Researcher: The target is a Streptomycetaceae protein containing an RNA polymerase sigma factor 70 region 4 type 2 domain, and the binder is an 88-residue minibinder.

Target sequence: MRRRSILLRADDERDRWLHELGGKPTSCRCALAAYAAFCSEYHSLYSQFAVVVSGSTSVGHRLARVFLEELASQWLAALRSASPSGFAWALLAEAVAPHRTGSVRNLYQRLGATEAGALLLRYRIGCSVTVASRAMGMSPDAFELLRRRALMNAVHDWHMPASDAV

Starting binder sequence: DDDEESQVVPLVIKLLQGDTSSPEFVFERLASISSEEDLEKAIRVILRAVKRLGGERARRLFSFVFILMSIFLDDDEKEEIMEEWRRR

Here is the predicted structure of the unmutated complex.
Amino acid sequence: MRRRSILLRADDERDRWLHELGGKPTSCRCALAAYAAFCSEYHSLYSQFAVVVSGSTSVGHRLARVFLEELASQWLAALRSASPSGFAWALLAEAVAPHRTGSVRNLYQRLGATEAGALLLRYRIGCSVTVASRAMGMSPDAFELLRRRALMNAVHDWHMPASDAV
Amino acid sequence: DDDEESQVVPLVIKLLQGDTSSPEFVFERLASISSEEDLEKAIRVILRAVKRLGGERARRLFSFVFILMSIFLDDDEKEEIMEEWRRR
């Protein structure tokens, strides 16, 4: 018996995609091929990120699988977006947010979710700037600005005088 | 005591002096450490330097080191170091 994979979700969506593409089998095959290639490229990174945020290998792998199933159901919207990887990243960030535990919760409390995600990709998972920026759907320059802002916000207390009273 | 620990000393000195415009040098140096064992050792060296400062300055720098541990270490490693810190 073949083990169910994340690509089986895309096969389940095939008839829906064919309908949305005006009954054009070539366009449907292209969408399927694109989703398969996308998952092949990003699945490991998404799983690692979900494991890091949840603090649990089993929870993280489950979150990544559920997120990829949701991405499959929205794949045509992702393809029409400005960036399919940015679209996917937003879905992943939403999927893992309720499961932030341990040391990661404190990081997200100090930083915005995008800032914390950038630091975890770059420094915990060890992604290059090129890989991390592409995964988050932004240019390398935009990612570097984000990363630097995140680092400065992470150390706010030791660089600045006491905040003004509001 | 180790010569490998001396590679972290310049980063710690910059942190303690507060003269770097960015914590970026500390993060990039720690990210370049390929061994998990050496990474933990480097973070413990930083913690020892912060503890020697004492006072309000040490508390502010510990907040930074806490973020370093949250990013670079898993929960087990971080909790072990936190237990050691609390005993002081």

Modeller: All the structures and changes in binding here are computed predictions, not measurements.

Researcher: The first trial is T20F/F66Y, in the binder's helices 2 and 4. How does it compare with the starting design?

Modeller: It comes out far ahead in the prediction and becomes the reference, the design that the next replacement builds on. Binder T20 lay against target W158, and binder F66 against target N106, yet neither new ring finds a lasting partner. The binder shifts, bringing its I67 onto target A154 and V155 while its L15 and L61 leave W158. These contacts do not readily explain the gain, and neither replacement can be credited separately.

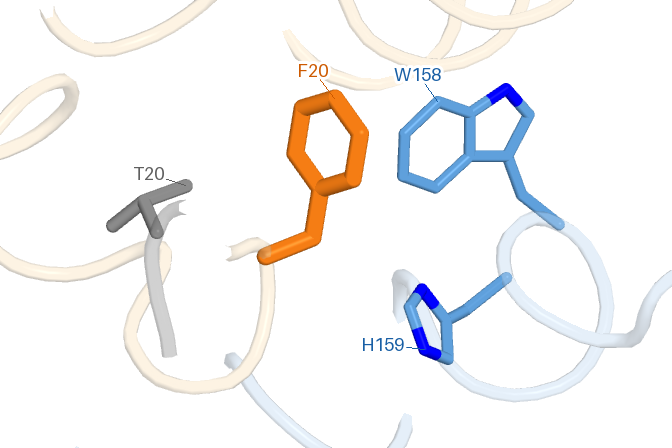
T20F is shown near target W158 and H159, with the old side chain in gray, the new one in orange and target residues in blue. In every panel, a dashed line is a polar contact in that particular model; the text goes by what most predictions agree on, which may be fewer bonds.

Researcher: What does P23I do, in binder helix 2?

Modeller: The prediction puts it ahead, so the reference now carries T20F/P23I/F66Y. The proline touched target L151, M152 and V155, whereas isoleucine keeps only V155. However, the binder moves again, and its F20 settles against target R148, L151 and M152. The benefit may come from seating that ring on a largely nonpolar surface, or from removing a proline, which can strain a helix.

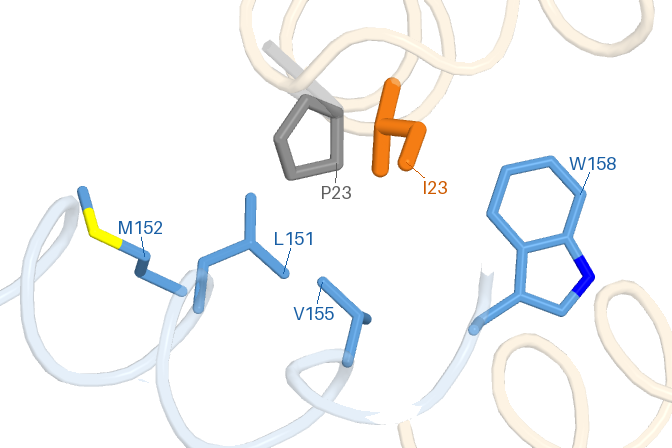
P23I is shown with target L151, M152, V155 and W158.

Researcher: And S63K, in helix 4?

Modeller: It comes out level in the prediction, and the reference stays. Binder S63 only grazes target W158, and the lysine has no consistent partner. With so little contact, there seems to be little to gain or lose.

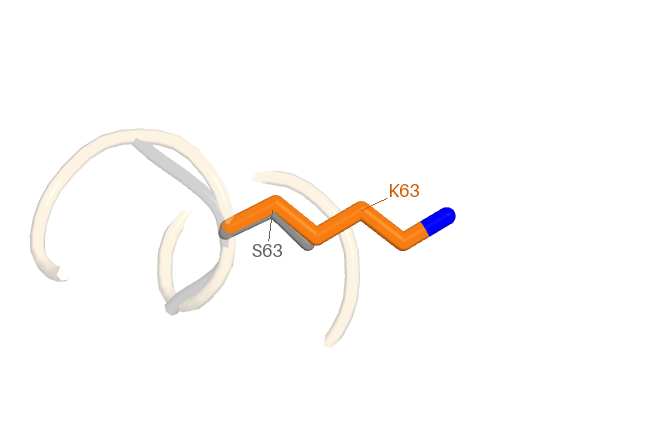
S63K is shown with no target residue near enough to draw.

Researcher: How about F27W/F64M, in helices 2 and 4?

Modeller: That pair falls behind in the prediction. Tryptophan at binder position 27 rests on target Y123 and L151, as phenylalanine did, but methionine at 64 gives up the old ring's contact with target W158. The binder shifts, and its I71 leaves target Y123. Either the lost aromatic pairing or the extra bulk at 27 could be responsible.

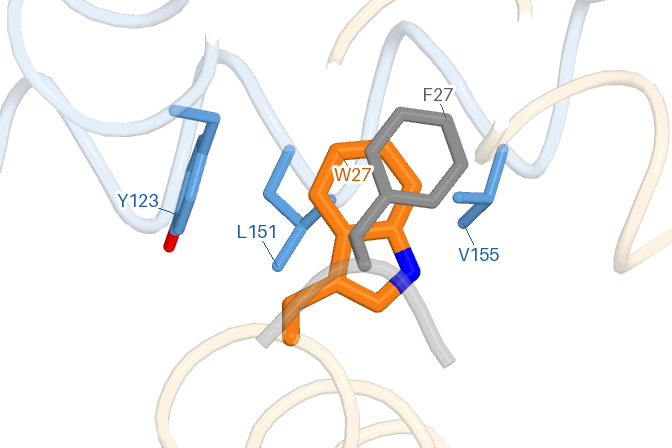
F27W is shown with target Y123, L151 and V155.

Researcher: What happens with S63K/I67V, both in helix 4?

Modeller: Predicted binding is about the same, so neither is kept. This time binder K63 lies against target W158, and V67 touches that ring just as isoleucine did. Binder R60 loses contact with target P161. Valine is one carbon smaller but still branched and nonpolar, which apparently suffices here.

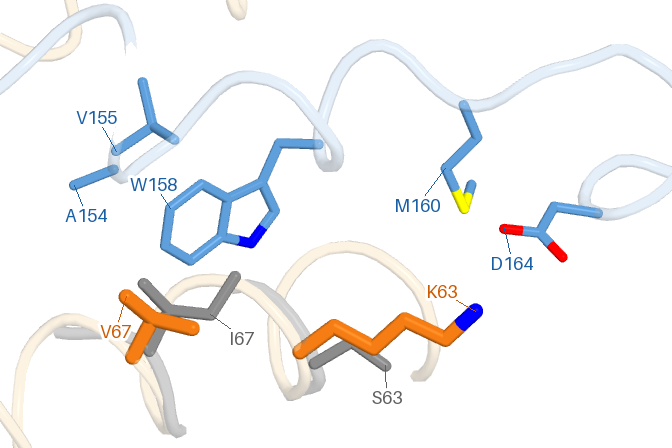
S63K/I67V is shown with target A154, V155, W158, M160 and D164.

Researcher: Next is E28D/F72A, again in helices 2 and 4.

Modeller: The prediction leaves it far behind. Binder E28 forms salt bridges with target R122 and R147 and a hydrogen bond with Y123. The shorter aspartate keeps R147 and Y123 but loses R122. Alanine at binder position 72 also gives up the phenylalanine's contact with Y123, and binder F20 leaves its patch as the pose changes. Both replacements shorten a side chain that reached the target, so the loss cannot be assigned to just one.

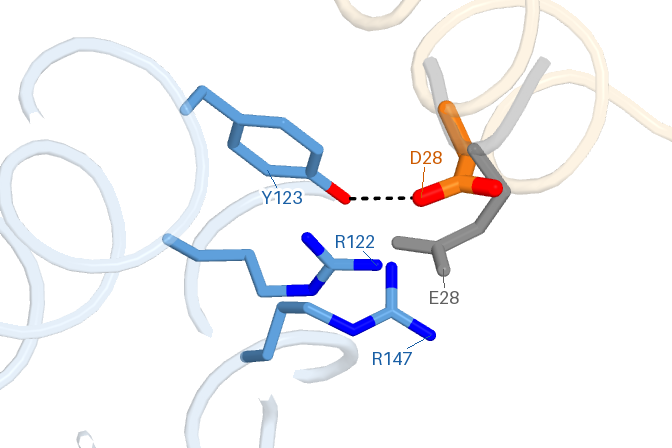
E28D is shown with target R122, Y123 and R147.

Researcher: What about F72L alone?

Modeller: It too comes out far behind in the prediction. Leucine still touches target Y123, but the binder repositions and its F20 again loses target R148, L151 and M152. Being nonpolar does not seem to be enough at position 72. A flat aromatic ring against the tyrosine may help set the angle of the whole binder.

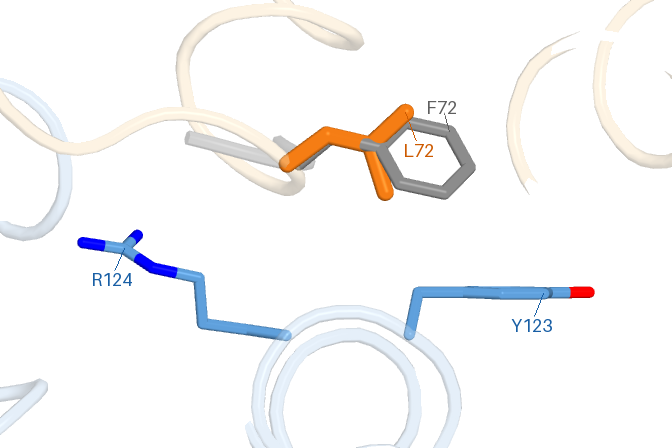
F72L is shown with target Y123 and R124.

Researcher: How does E28K fare?

Modeller: Far behind the reference, according to the prediction. The lysine retains none of the glutamate's bonds to target R122, R147 and Y123, and the shifted binder also loses close packing between its E24 and target R148 and L151. A positive charge facing two arginines is probably repelled where the acid was attracted.

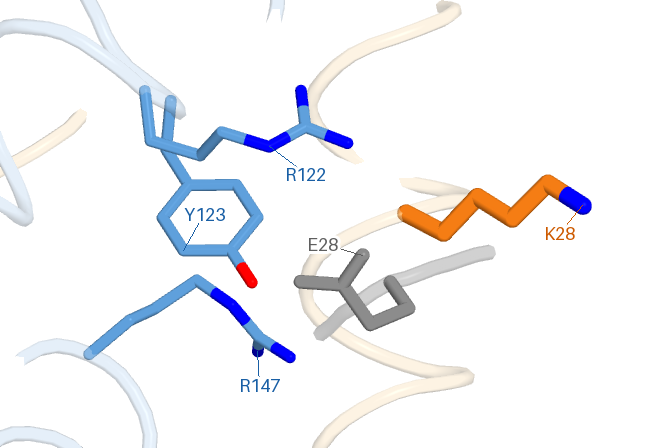
E28K is shown with target R122, Y123 and R147.

Researcher: And D75N, in binder helix 5?

Modeller: This one trails by a wide margin in the prediction. Binder D75 makes two hydrogen bonds to target S103, one to its backbone and one to its side chain. Asparagine keeps the backbone bond and touches target G102, but loses the other. Since the two residues are nearly the same size, the likely difference is the charged carboxylate, which accepts hydrogen bonds through both oxygens.

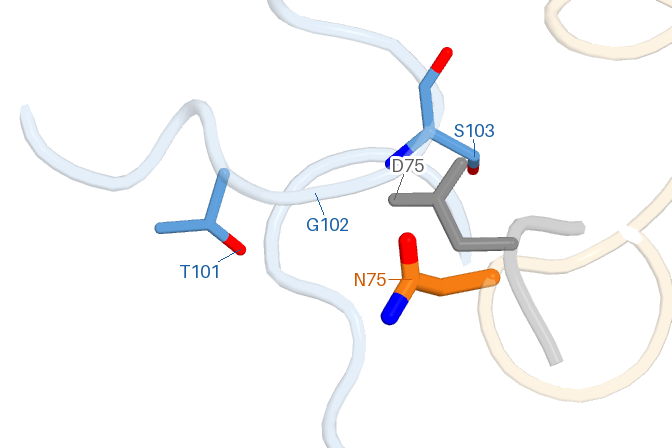
D75N is shown with target T101, G102 and S103.

Researcher: What comes of E24A/D75K, in helices 2 and 5?

Modeller: The pair lands far behind in the prediction. Binder E24 forms salt bridges with target R147 and R148 and lies against L151, while alanine merely brushes R147 and L151. Lysine at binder position 75 touches target S103 without either hydrogen bond. The pose changes, and binder E28 loses its bridge to R147 as well. Removing two well-paired acids plausibly explains the drop, though their shares are unknown.

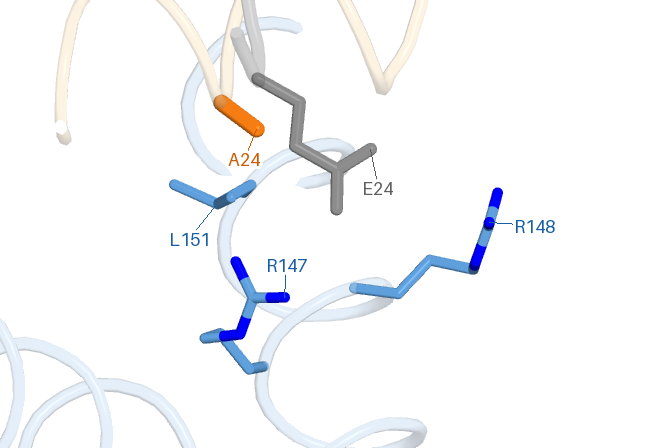
E24A is shown with target R147, R148 and L151.

Researcher: What does I67V do by itself?

Modeller: The prediction has it roughly even with the reference, which stays. Valine preserves the contact with target W158, although the binder moves and its R60 leaves target P161. Either branched side chain seems to serve, and the P161 contact looks dispensable.

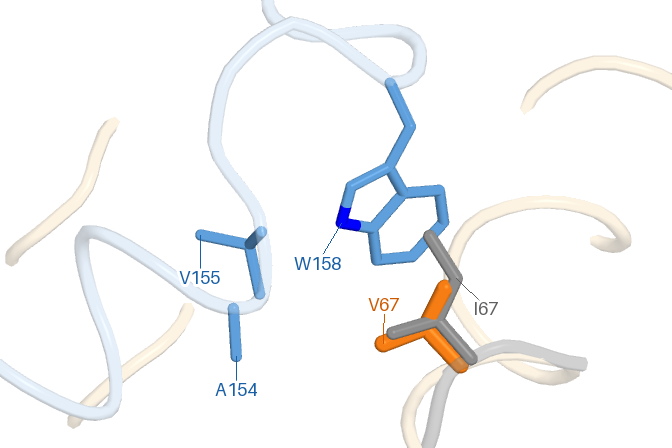
I67V is shown with target A154, V155 and W158.

Researcher: And L15I/D74Q, in helix 1 and the loop after helix 4?

Modeller: They come out about level in the prediction and are not carried forward. Binder position 15 trades a glancing contact with target M160 for one with W158, and position 74 only skims target R124 as either aspartate or glutamine. Both lie at the rim of the interface, which may be why even losing a charge matters little.

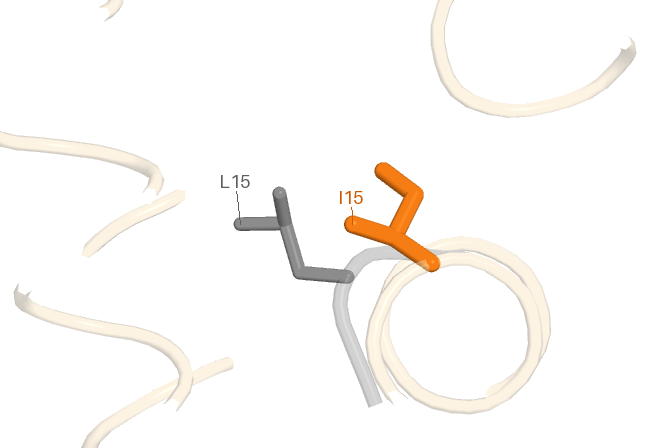
L15I is shown without target residues, as none lies close enough.

Researcher: How does A31M/R57L turn out, in helices 2 and 4?

Modeller: The prediction places it far behind. Binder A31 sits against target Y123, and methionine extends to R122 too. Binder R57 hardly reached target M160, whereas leucine rests on W158. Despite these additions, the binder shifts and its E28 loses the salt bridge to target R147. Methionine may crowd the region around that acid, but the leucine could also be drawing the binder out of place.

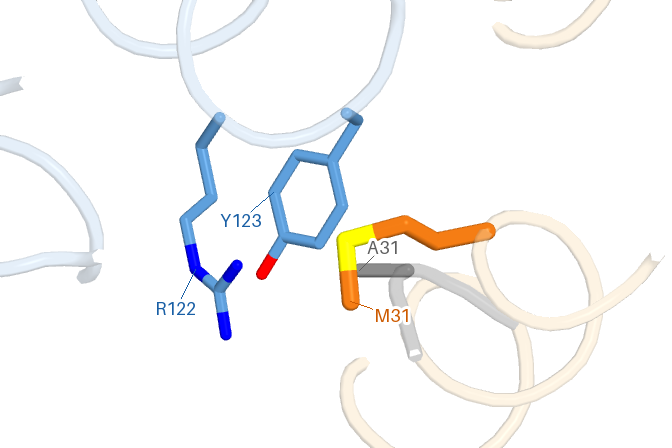
A31M is shown with target R122 and Y123.

Researcher: What about S63T?

Modeller: It neither gains nor loses appreciably in the prediction, and the reference keeps serine. Threonine drops the faint contact with target W158, and binder R60 leaves target P161. Serine, threonine and lysine all fare alike at 63, suggesting that this position contributes little.

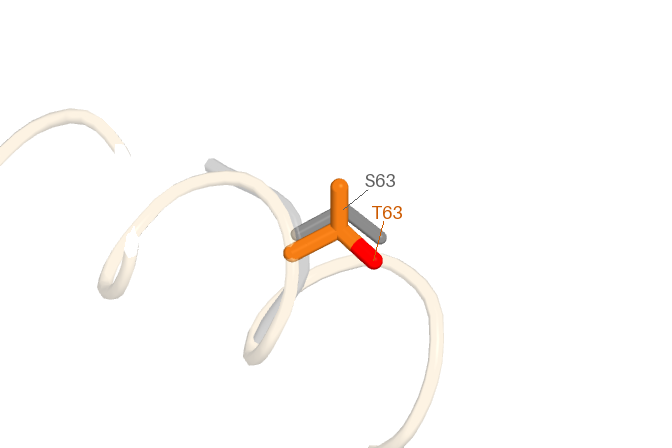
S63T is shown with no target residue in drawing range.

Researcher: And E24I, in helix 2?

Modeller: It comes out behind in the prediction. Isoleucine still leans on target R148, but the glutamate's salt bridges to R147 and R148 are gone, along with its contact with L151. The other contacts hold, so the loss is probably local. A nonpolar side chain can lie along an arginine but cannot pair with its charge.

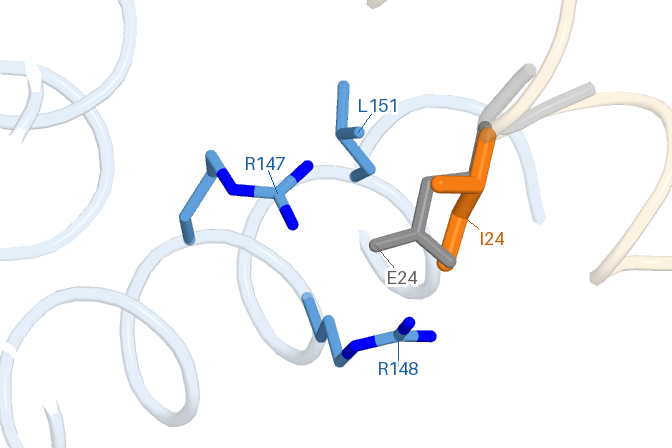
E24I is shown with target R147, R148 and L151.

Researcher: How does F20I/E28A do, both in helix 2?

Modeller: In the prediction it finishes far behind. Isoleucine at binder position 20 keeps the phenylalanine's partners, target R148, L151 and M152. Alanine at 28 loses the bonds to target R122, R147 and Y123, and the binder moves. The missing acid is the likelier cause, although the pair leaves open whether isoleucine is tolerated at 20.

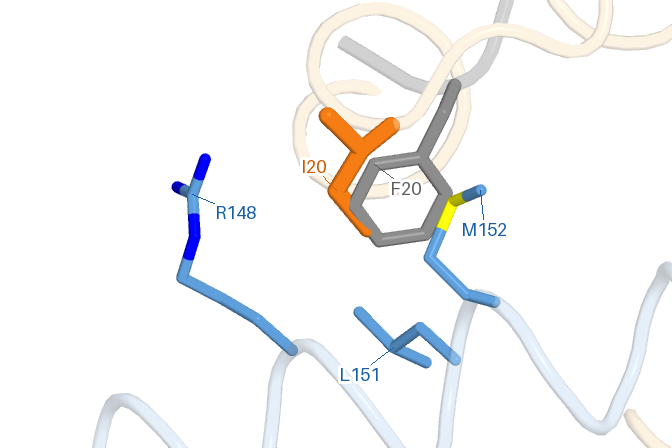
F20I is shown with target R148, L151 and M152.

Researcher: What is the result for E28V?

Modeller: It falls a long way behind in the prediction. Valine makes none of the glutamate's contacts, and as the binder shifts, its F64 leaves target W158 and its S70 loses a backbone hydrogen bond to target R124. Since a neutral residue also costs so much, repulsion need not be the whole story for lysine. The glutamate's own bonds appear to anchor the pose.

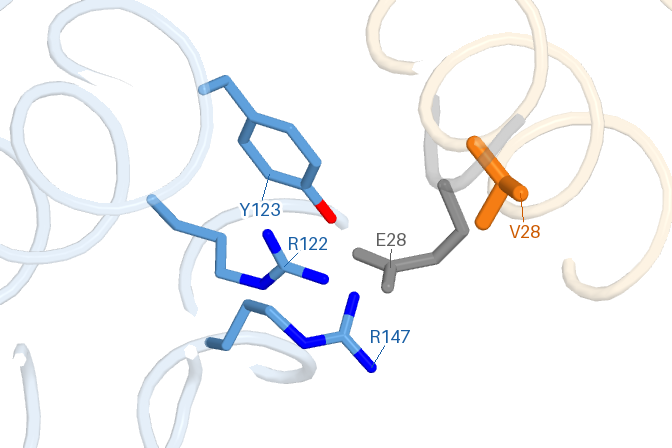
E28V is shown with target R122, Y123 and R147.

Researcher: And L73H, in the loop after helix 4?

Modeller: The prediction puts it well behind, by a large margin. Binder L73 makes a hydrogen bond through its backbone to target R124, while histidine only brushes R124 and S103. Histidine has the same backbone atoms, so the effect is probably indirect, with leucine helping to hold the loop in a shape that presents them.

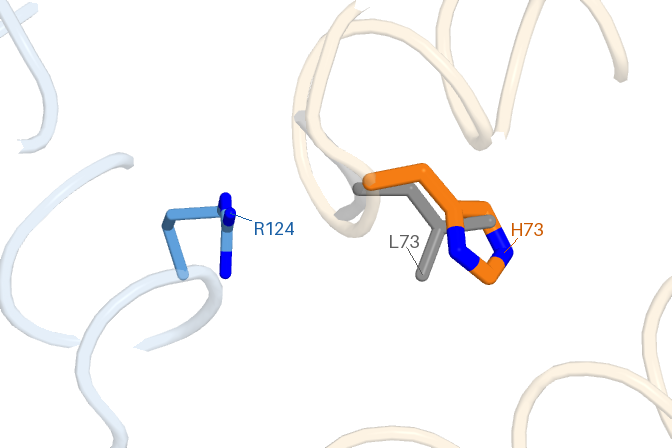
L73H is shown with target R124.

Researcher: Which design is best overall?

Modeller: The one carrying T20F/P23I/F66Y. It comes out far ahead of the starting design in the prediction, with a confidently modelled interface.

Its sequence is: DDDEESQVVPLVIKLLQGDFSSIEFVFERLASISSEEDLEKAIRVILRAVKRLGGERARRLFSFVYILMSIFLDDDEKEEIMEEWRRR

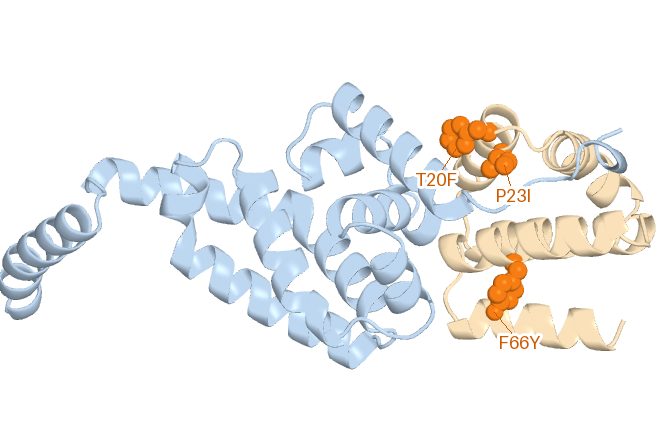
The final complex is shown with the target in pale blue, the binder in pale orange and the side chains that differ from the start as orange spheres.

Researcher: So what does this target want from a binder?

Modeller: The predictions favor acids facing its arginines, with glutamate at binder position 28 for target R122, R147 and Y123, and glutamate at 24 for R147 and R148. They also favor aspartate at 75 for target S103, phenylalanine at 72 against Y123, and leucine at 73, where the binder's loop meets R124.

Nonpolar side chains supply much of the rest. Binder F20, I23 and F27 cover the target helix bearing L151, M152 and V155, while binder F64 and either isoleucine or valine at 67 meet W158. Y66 belongs to the best design but has no steady target contact. Binder position 63 tolerates the replacements tried, as do 15 and 74 when changed together.

The predictions argue against neutralizing or reversing those three acids, removing the ring at 72, or putting histidine at 73. Extra bulk at 27 or 31 also looks risky, though it appears only in paired replacements. Added contacts do not by themselves improve predicted binding, particularly when the binder shifts and gives up its salt bridges.